Minibinder mutations against a WG repeat-containing protein

The target is a WG repeat-containing protein from a candidate division WOR-3 bacterium, and the sequence used here may be just one domain of it. Its binding site is a patch of short strands and the loops next to them. All structures and outcomes below are computed predictions, and none comes from an experiment.

Target sequence: MKERVIYGKYGPEYIVRYDNKSAVVYHIKDGYIGAVNATGAVVDKHGNFLGWNDIWEGVSQIIANHAAKKSSSW

Starting binder, 93 residues: SERVLRLIKEVQDETSDKIIKKQLAFFHDAIDNGPIVTPRLAKSMKEWLAKQGYSPRLTSAMGKILDMLANGDDDEDKLLKLLSDIQEEVRLQ

Structure prediction before any mutation:
């Protein structure tokens, strides 16, 4: 299992733990925010299905989904 | 069951539609290896699938399989019937 840090505006923001087929995505402050399973199913932190994607497009989708919900909360 | 998994693969090979192929691969993996299909995942997959413009019969059959997986219903005859419905719809495309 490999790990990658994704940087945001203020430094490290996301951590991705991944292998050849699957990924789990964490936000540095909010924790688990979603996953891409081995068949390409993409889910958010609540287990809602977001669609089918390859692993890194799925990771991007999870991050975008998280960022959108965070920016809409006030 | 081997009969259910074999039919899933047969239908996968009969379509070029990537969404249908992915959905069938998901069913295969859930039945064979047992990733848990929660009621929330089943519901959200059904809602997502309903937006893709497939026939009501295809959408309904897929949804019923998702419900069976979420409820732990492994009735082979029921699964085979639903997969046969999907197969017929795929062949009409």
């Amino acid at each position: 299992m490999k790990e990658r840090v994704i940087y945001g505006k203020y430094g490290p923001e996301y951590i991705v733990r991944y292998d050849n087929k699957s990924a789990v995505v964490y936000h540095i402050k909010d924790g688990y925010i979603g996953a891409v399973n081995a068949t390409g199913a993409v889910v958010d932190k609540h287990g809602n299905f977001l669609g089918w994607n390859d692993i890194w497009e799925g990771v991007s989708q999870i991050i975008a989904n998280h960022a959108a919900k965070k920016s809409s909360s006030w | 069951s081997e009969r259910v998994l074999r039919l899933i693969k047969e239908v996968q090979d009969e379509t070029s539609d990537k969404i249908i192929k992915k959905q069938l691969a998901f069913f295969h993996d859930a039945i064979d290896n047992g990733p848990i299909v929660t009621p929330r995942l089943a519901k959200s997959m059904k809602e997502w699938l309903a937006k893709q413009g497939y026939s009501p019969r295809l959408t309904s059959a897929m949804g019923k399989i998702l419900d069976m997986l979420a409820n732990g219903d492994d009735d082979e005859d029921k699964l085979l019937k639903l997969l046969s419905d999907i197969q017929e719809e795929v062949r009409l495309q």

The site lies between target residues Asn37 and Asp54, and the starting binder meets it with two helices. From helix 2, Lys22, Gln23, Phe26 and Asp29 cover target Thr39, Ala41 and Trp52. From helix 3, Arg40, Leu41, Ser44, Met45 and Trp48 lie along target His46 to Phe49, Gly51 and Trp52.

All mutations are in the binder. Each mutant is made from, and compared with, the working design, meaning the best one so far. At first this is the starting binder.

Mutant 1. K22L+M45Y is strongly disfavored by the calculation. In the working design, Lys22 on helix 2 hydrogen-bonds to the backbone of target Thr39 and rests against target Trp52, while Met45 on helix 3 touches target Phe49 and Trp52. The mutant has no reliably predicted binding geometry, so its contacts are unknown. A leucine side chain cannot donate a hydrogen bond, and tyrosine may be too rigid for the space methionine fills. Either could be responsible.

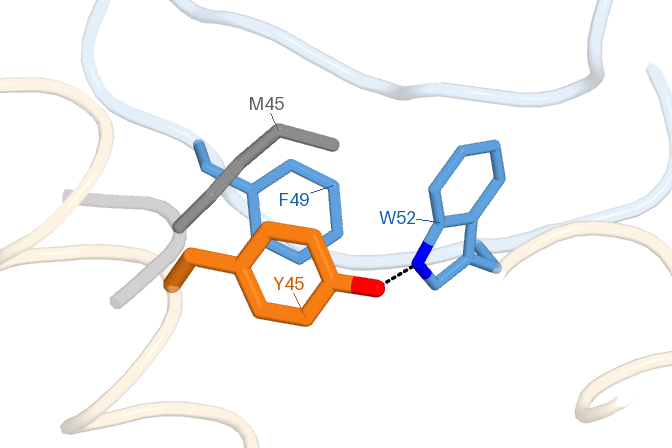
M45Y beside target Phe49 and Trp52, with the old side chain in gray, the new one in orange and target residues in blue. In every panel, a dashed line is a polar contact in that particular model; the text follows the consensus of the predictions, so the two can differ.

Mutant 2. The calculation strongly disfavors F26L+M45F. Phe26, on helix 2, lies against target Ala41 and Trp52, so both mutated residues normally touch the same tryptophan. The model cannot place this mutant with confidence. Although both new side chains are hydrophobic, one gives up a flat ring and the other adds one, which suggests that shape matters here as well as greasiness.

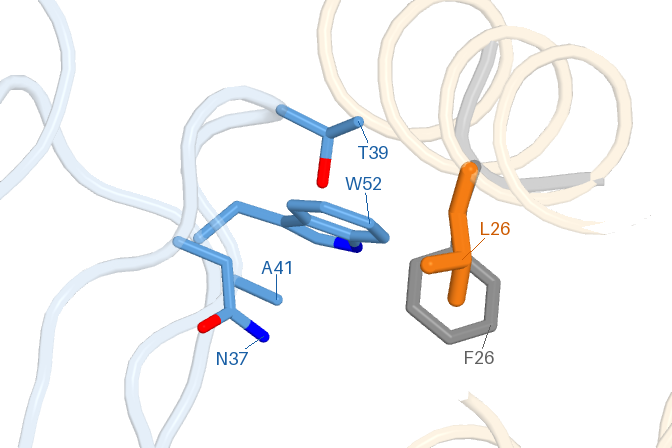
F26L with target Asn37, Thr39, Ala41 and Trp52.

Mutant 3. F26H+M45G is also heavily disfavored, and no dependable complex emerges. Histidine offers target Ala41 and Trp52 a smaller, more polar ring than phenylalanine. Glycine removes the side chain that met target Phe49 and Trp52, and it tends to destabilize helices. Lost nonpolar contact is a likely cause, though the two effects cannot be separated.

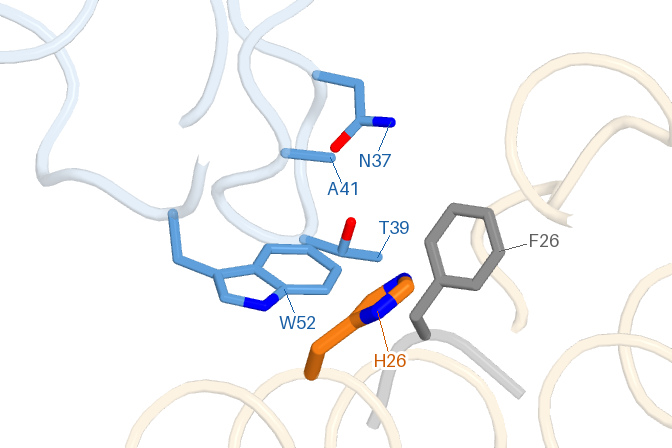
F26H near target Thr39, Ala41 and Trp52.

Mutant 4. R40Q leaves the calculated outcome about the same and is not carried forward. Arg40, on helix 3, lies along target His46, Gly47 and Asn48, hydrogen-bonding to the His46 backbone and to Asn48. Gln40 keeps only the bond to Asn48. The positive charge and the other contacts therefore seem dispensable when a polar side chain still reaches that asparagine.

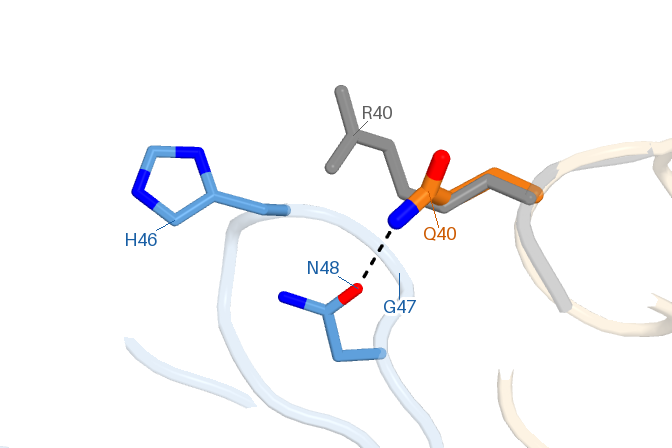
R40Q facing target His46, Gly47 and Asn48.

Mutant 5. F26W+L41A is disfavored by a wide margin, and its position on the target is uncertain. Tryptophan keeps binder position 26 aromatic but may be too large for the space beside target Ala41 and Trp52. On helix 3, alanine removes most of the leucine side chain that touched target Phe49. Neither mutation is tested alone, so the cause stays open.

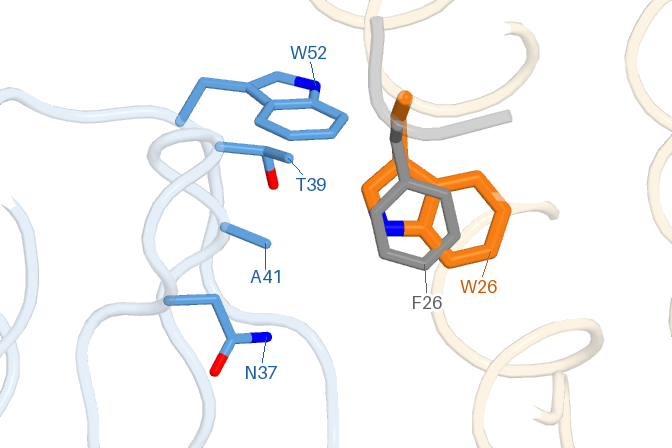
F26W with target Asn37, Thr39, Ala41 and Trp52.

Mutant 6. The calculation strongly disfavors F26I. This single mutation is enough to leave the binder without a well-defined placement. Isoleucine is hydrophobic, but it branches close to the backbone and has no flat face. The result suggests that target Ala41 and Trp52 need the reach and shape of a ring from binder position 26.

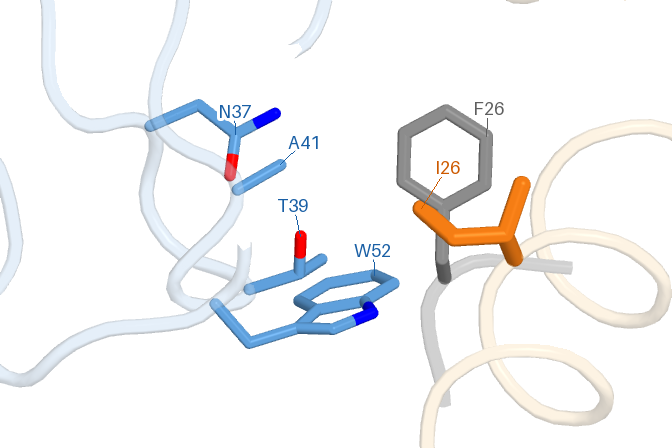
F26I close to target Thr39, Ala41 and Trp52.

Mutant 7. K22R+F26Y is favored by the calculation and becomes the working design. Arg22 keeps the hydrogen bond to the target Thr39 backbone and the contact with Trp52, and it adds a salt bridge to target Asp54. Tyr26 sits against Ala41 and Trp52 as phenylalanine did. Elsewhere, binder Ala25 gains contact with target Thr39, while binder Arg40 loses its close packing with Gly47 and Asn48. Arginine's broad guanidinium group can serve several partners at once, making the salt bridge a plausible source of the gain, but tyrosine may also contribute.

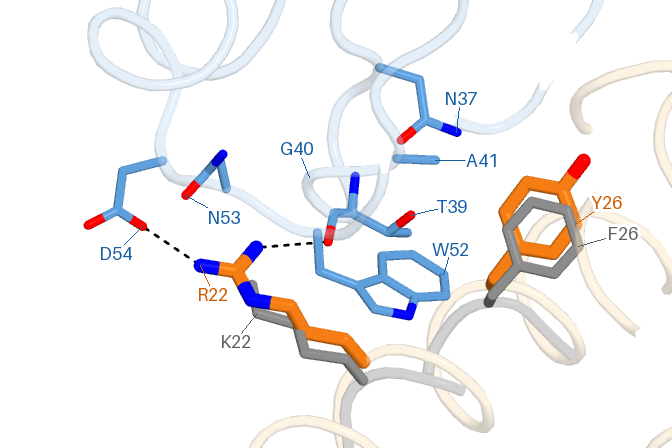
K22R+F26Y among target Thr39, Ala41, Trp52 and Asp54.

Mutant 8. R40M is disfavored. In the working design, Arg40 touches target His46 and hydrogen-bonds to its backbone and to Asn48. Met40 only grazes those residues and forms neither bond. Since glutamine was tolerated here in the starting binder, the likely problem is the loss of a polar tip for this target loop, more than the loss of charge.

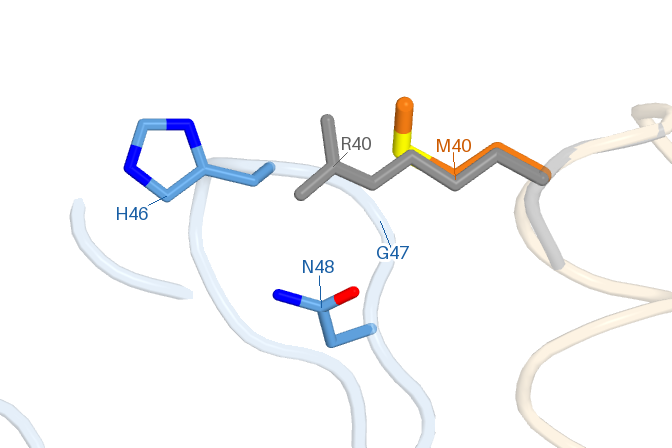
R40M facing target His46, Gly47 and Asn48.

Mutant 9. The calculation is essentially indifferent to P35A, and the working design keeps its proline. Pro35 sits in a binder loop and just brushes target Asn37, while Ala35 has no persistent contact with the target. This peripheral position appears to add little to predicted binding.

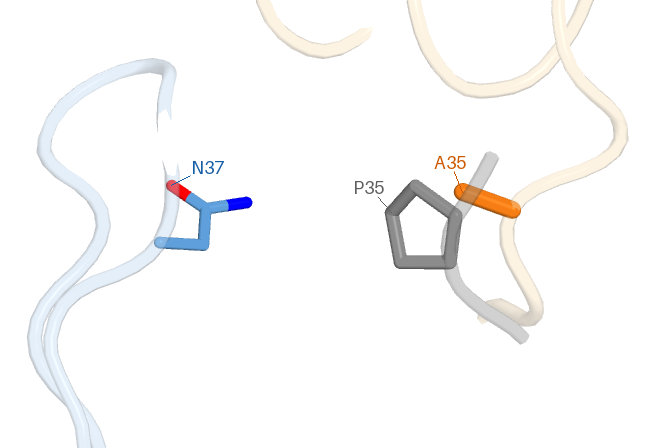
P35A near target Asn37.

Mutant 10. Q23N+Y26K is strongly disfavored, with no trustworthy model of the complex. Both positions are on helix 2, where Gln23 touches target Trp52 and Tyr26 covers Ala41 and Trp52. Asparagine has a shorter reach than glutamine, and lysine puts a flexible, charged chain on a largely nonpolar surface. Losing the ring would fit the F26I result, though Q23N may share the blame.

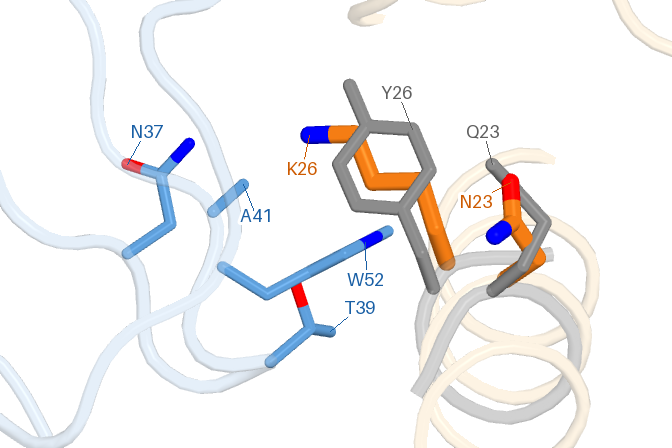
Y26K and Q23N with target Thr39, Ala41 and Trp52.

Mutant 11. S44W is sharply disfavored by the calculation. Ser44, on helix 3, fits against target Asn48 and Phe49 and hydrogen-bonds to the Phe49 backbone. With tryptophan there, the model finds no convincing way to seat the binder. A serine that reaches the target backbone implies a close approach, so the bulky indole probably has no room, and the hydroxyl is lost as well.

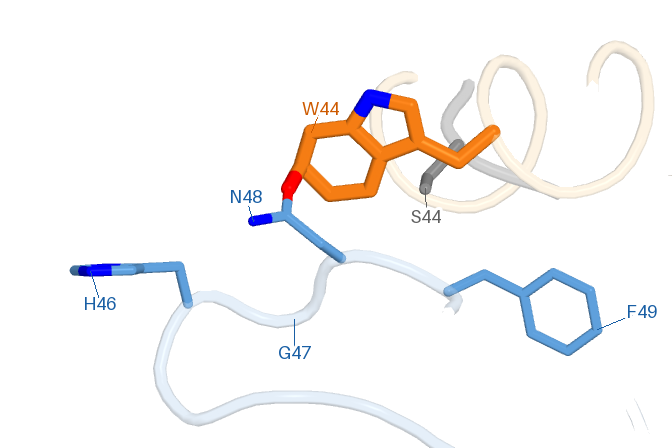
S44W beside target His46, Gly47, Asn48 and Phe49.

Mutant 12. The calculation favors L41T, which joins K22R+F26Y in the working design. Leu41 made a nonpolar contact with target Phe49, whereas Thr41 hydrogen-bonds to the backbone of target Gly47. Its binder neighbor Arg40 loses the bond to the His46 backbone. A short hydroxyl side chain seems to suit the exposed backbone of this loop, and Phe49 is still covered by binder Ser44, Met45 and Trp48.

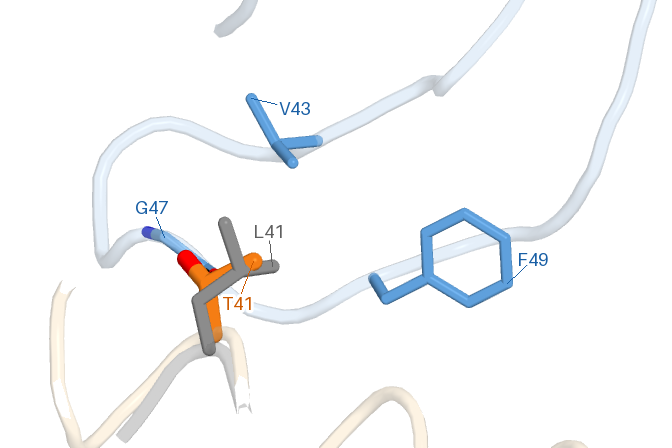
L41T with target Val43, Gly47 and Phe49.

Mutant 13. W48R is disfavored. Trp48, on helix 3, spans target Phe49, Gly51 and Trp52. Arg48 keeps the first two contacts and adds a hydrogen bond to the backbone of target Leu50, but it no longer touches Trp52. The new bond apparently does not make up for a broad ring that can lie over a glycine and meet the aromatic residues on either side.

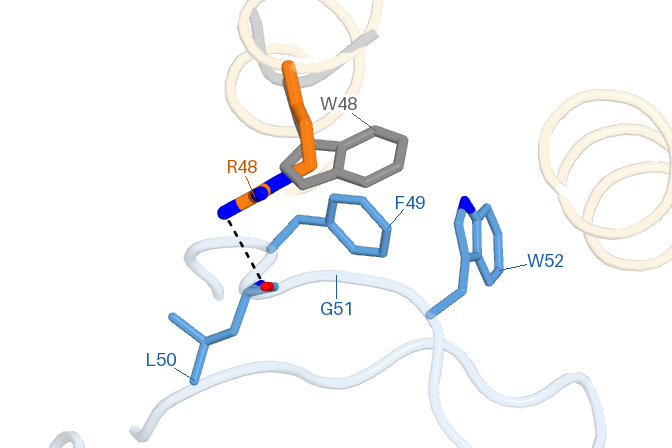
W48R along target Phe49, Leu50, Gly51 and Trp52.

Mutant 14. R22K+D29Q is disfavored by the calculation. Lys22 retains the bond to the target Thr39 backbone and the contact with Trp52, but the salt bridge to Asp54 disappears. Further along helix 2, Gln29 touches Thr39 just as Asp29 did. The missing salt bridge is the visible difference and supports a role for arginine, although an effect of D29Q cannot be excluded.

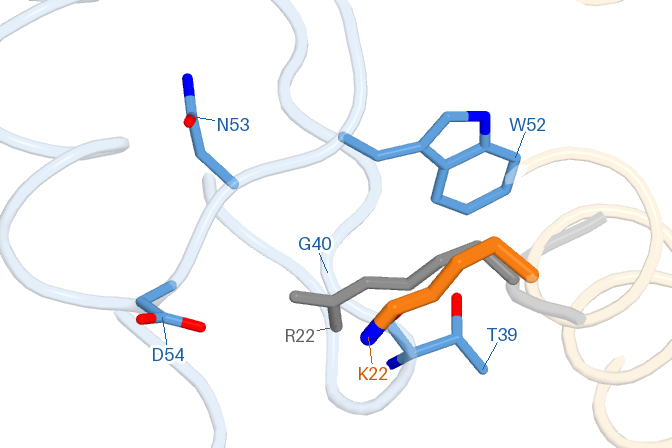
R22K among target Thr39, Gly40, Trp52, Asn53 and Asp54.

Mutant 15. The calculation weighs heavily against Q23L+Y26R, and it yields no credible bound arrangement. Leucine replaces the glutamine beside target Trp52, and arginine replaces the ring over Ala41 and Trp52. Arginine can stack on aromatic residues, but its charge is probably unwelcome next to Ala41. The separate effect of Leu23 is unknown.

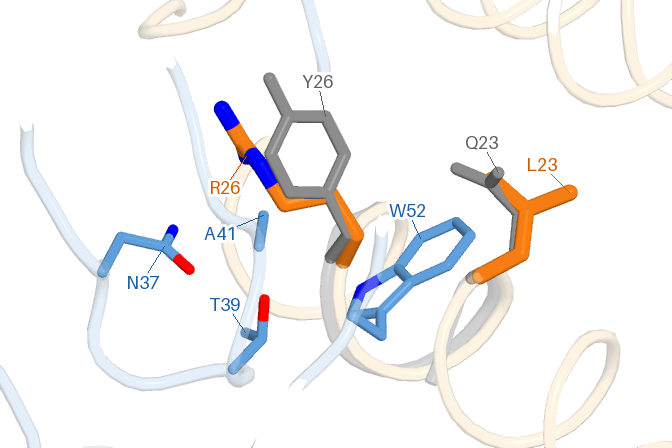
Y26R and Q23L with target Thr39, Ala41 and Trp52.

Mutant 16. D29P is disfavored. Asp29 rests against target Thr39, and Pro29 fails to keep any lasting contact with the target. Proline also lacks the backbone NH that a helix uses for hydrogen bonding, so local distortion of helix 2 may add to the cost.

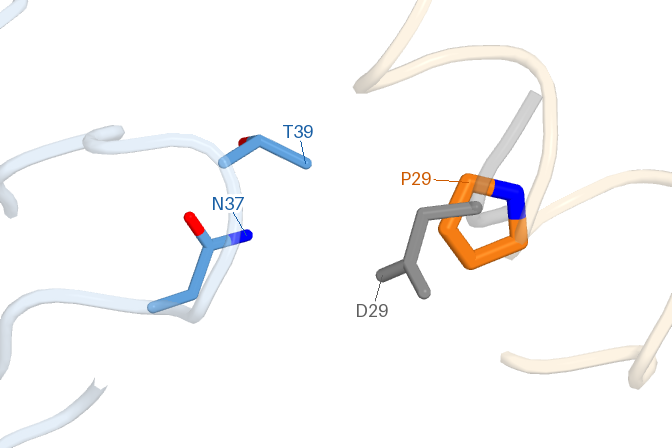
D29P near target Asn37 and Thr39.

Mutant 17. The calculation disfavors A25S+R40Y. On helix 2, Ser25 touches target Thr39 as Ala25 did. Arg40 in the working design lies against target His46 and Gly47 and hydrogen-bonds to Asn48; Tyr40 touches all of them but lacks that bond. This fits the other results at position 40, where glutamine kept the bond and was tolerated, while methionine lost it and was disfavored. Serine's weaker helix preference could also contribute.

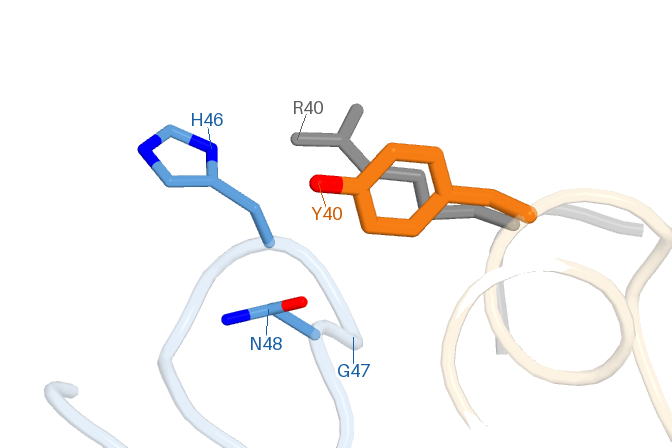
R40Y facing target His46, Gly47 and Asn48.

The best design overall is mutant 12, which carries K22R+F26Y+L41T. The calculation strongly favors it over the starting binder and predicts its interface with confidence.

Final binder sequence: SERVLRLIKEVQDETSDKIIKRQLAYFHDAIDNGPIVTPRTAKSMKEWLAKQGYSPRLTSAMGKILDMLANGDDDEDKLLKLLSDIQEEVRLQ

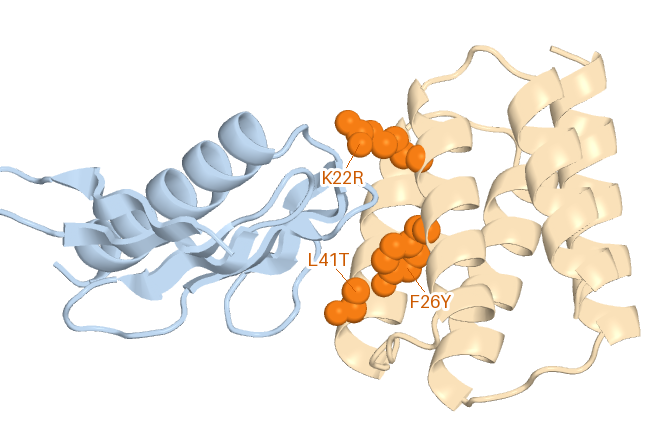
The whole final complex, with the target in pale blue, the binder in pale orange and the side chains that differ from the start as orange spheres.

For this target, the predictions favor a well-fitted cover over Ala41, Phe49, Gly51 and Trp52. In the binder, that means tyrosine or phenylalanine at position 26 and tryptophan at 48. Met45 and Gln23 complete the cover and are best kept, although they are only ever changed alongside other residues.

Around that core, the predictions favor specific polar contacts. Binder Arg22 links the target Thr39 backbone to Asp54, Thr41 bonds to the Gly47 backbone, and a small Ser44 bonds to the Phe49 backbone. Position 40 appears to need a long polar side chain, arginine or glutamine, that can bond to target Asn48. Binder Ala25 and Asp29 rest against target Thr39, while loop position 35 seems to matter little.

The substitutions to avoid, going by the calculation, are isoleucine at binder position 26, bulk at 44, arginine at 48, methionine at 40 and proline at 29. Leucine, histidine, tryptophan, lysine and arginine at 26 also look poor, though that evidence comes only from double mutants.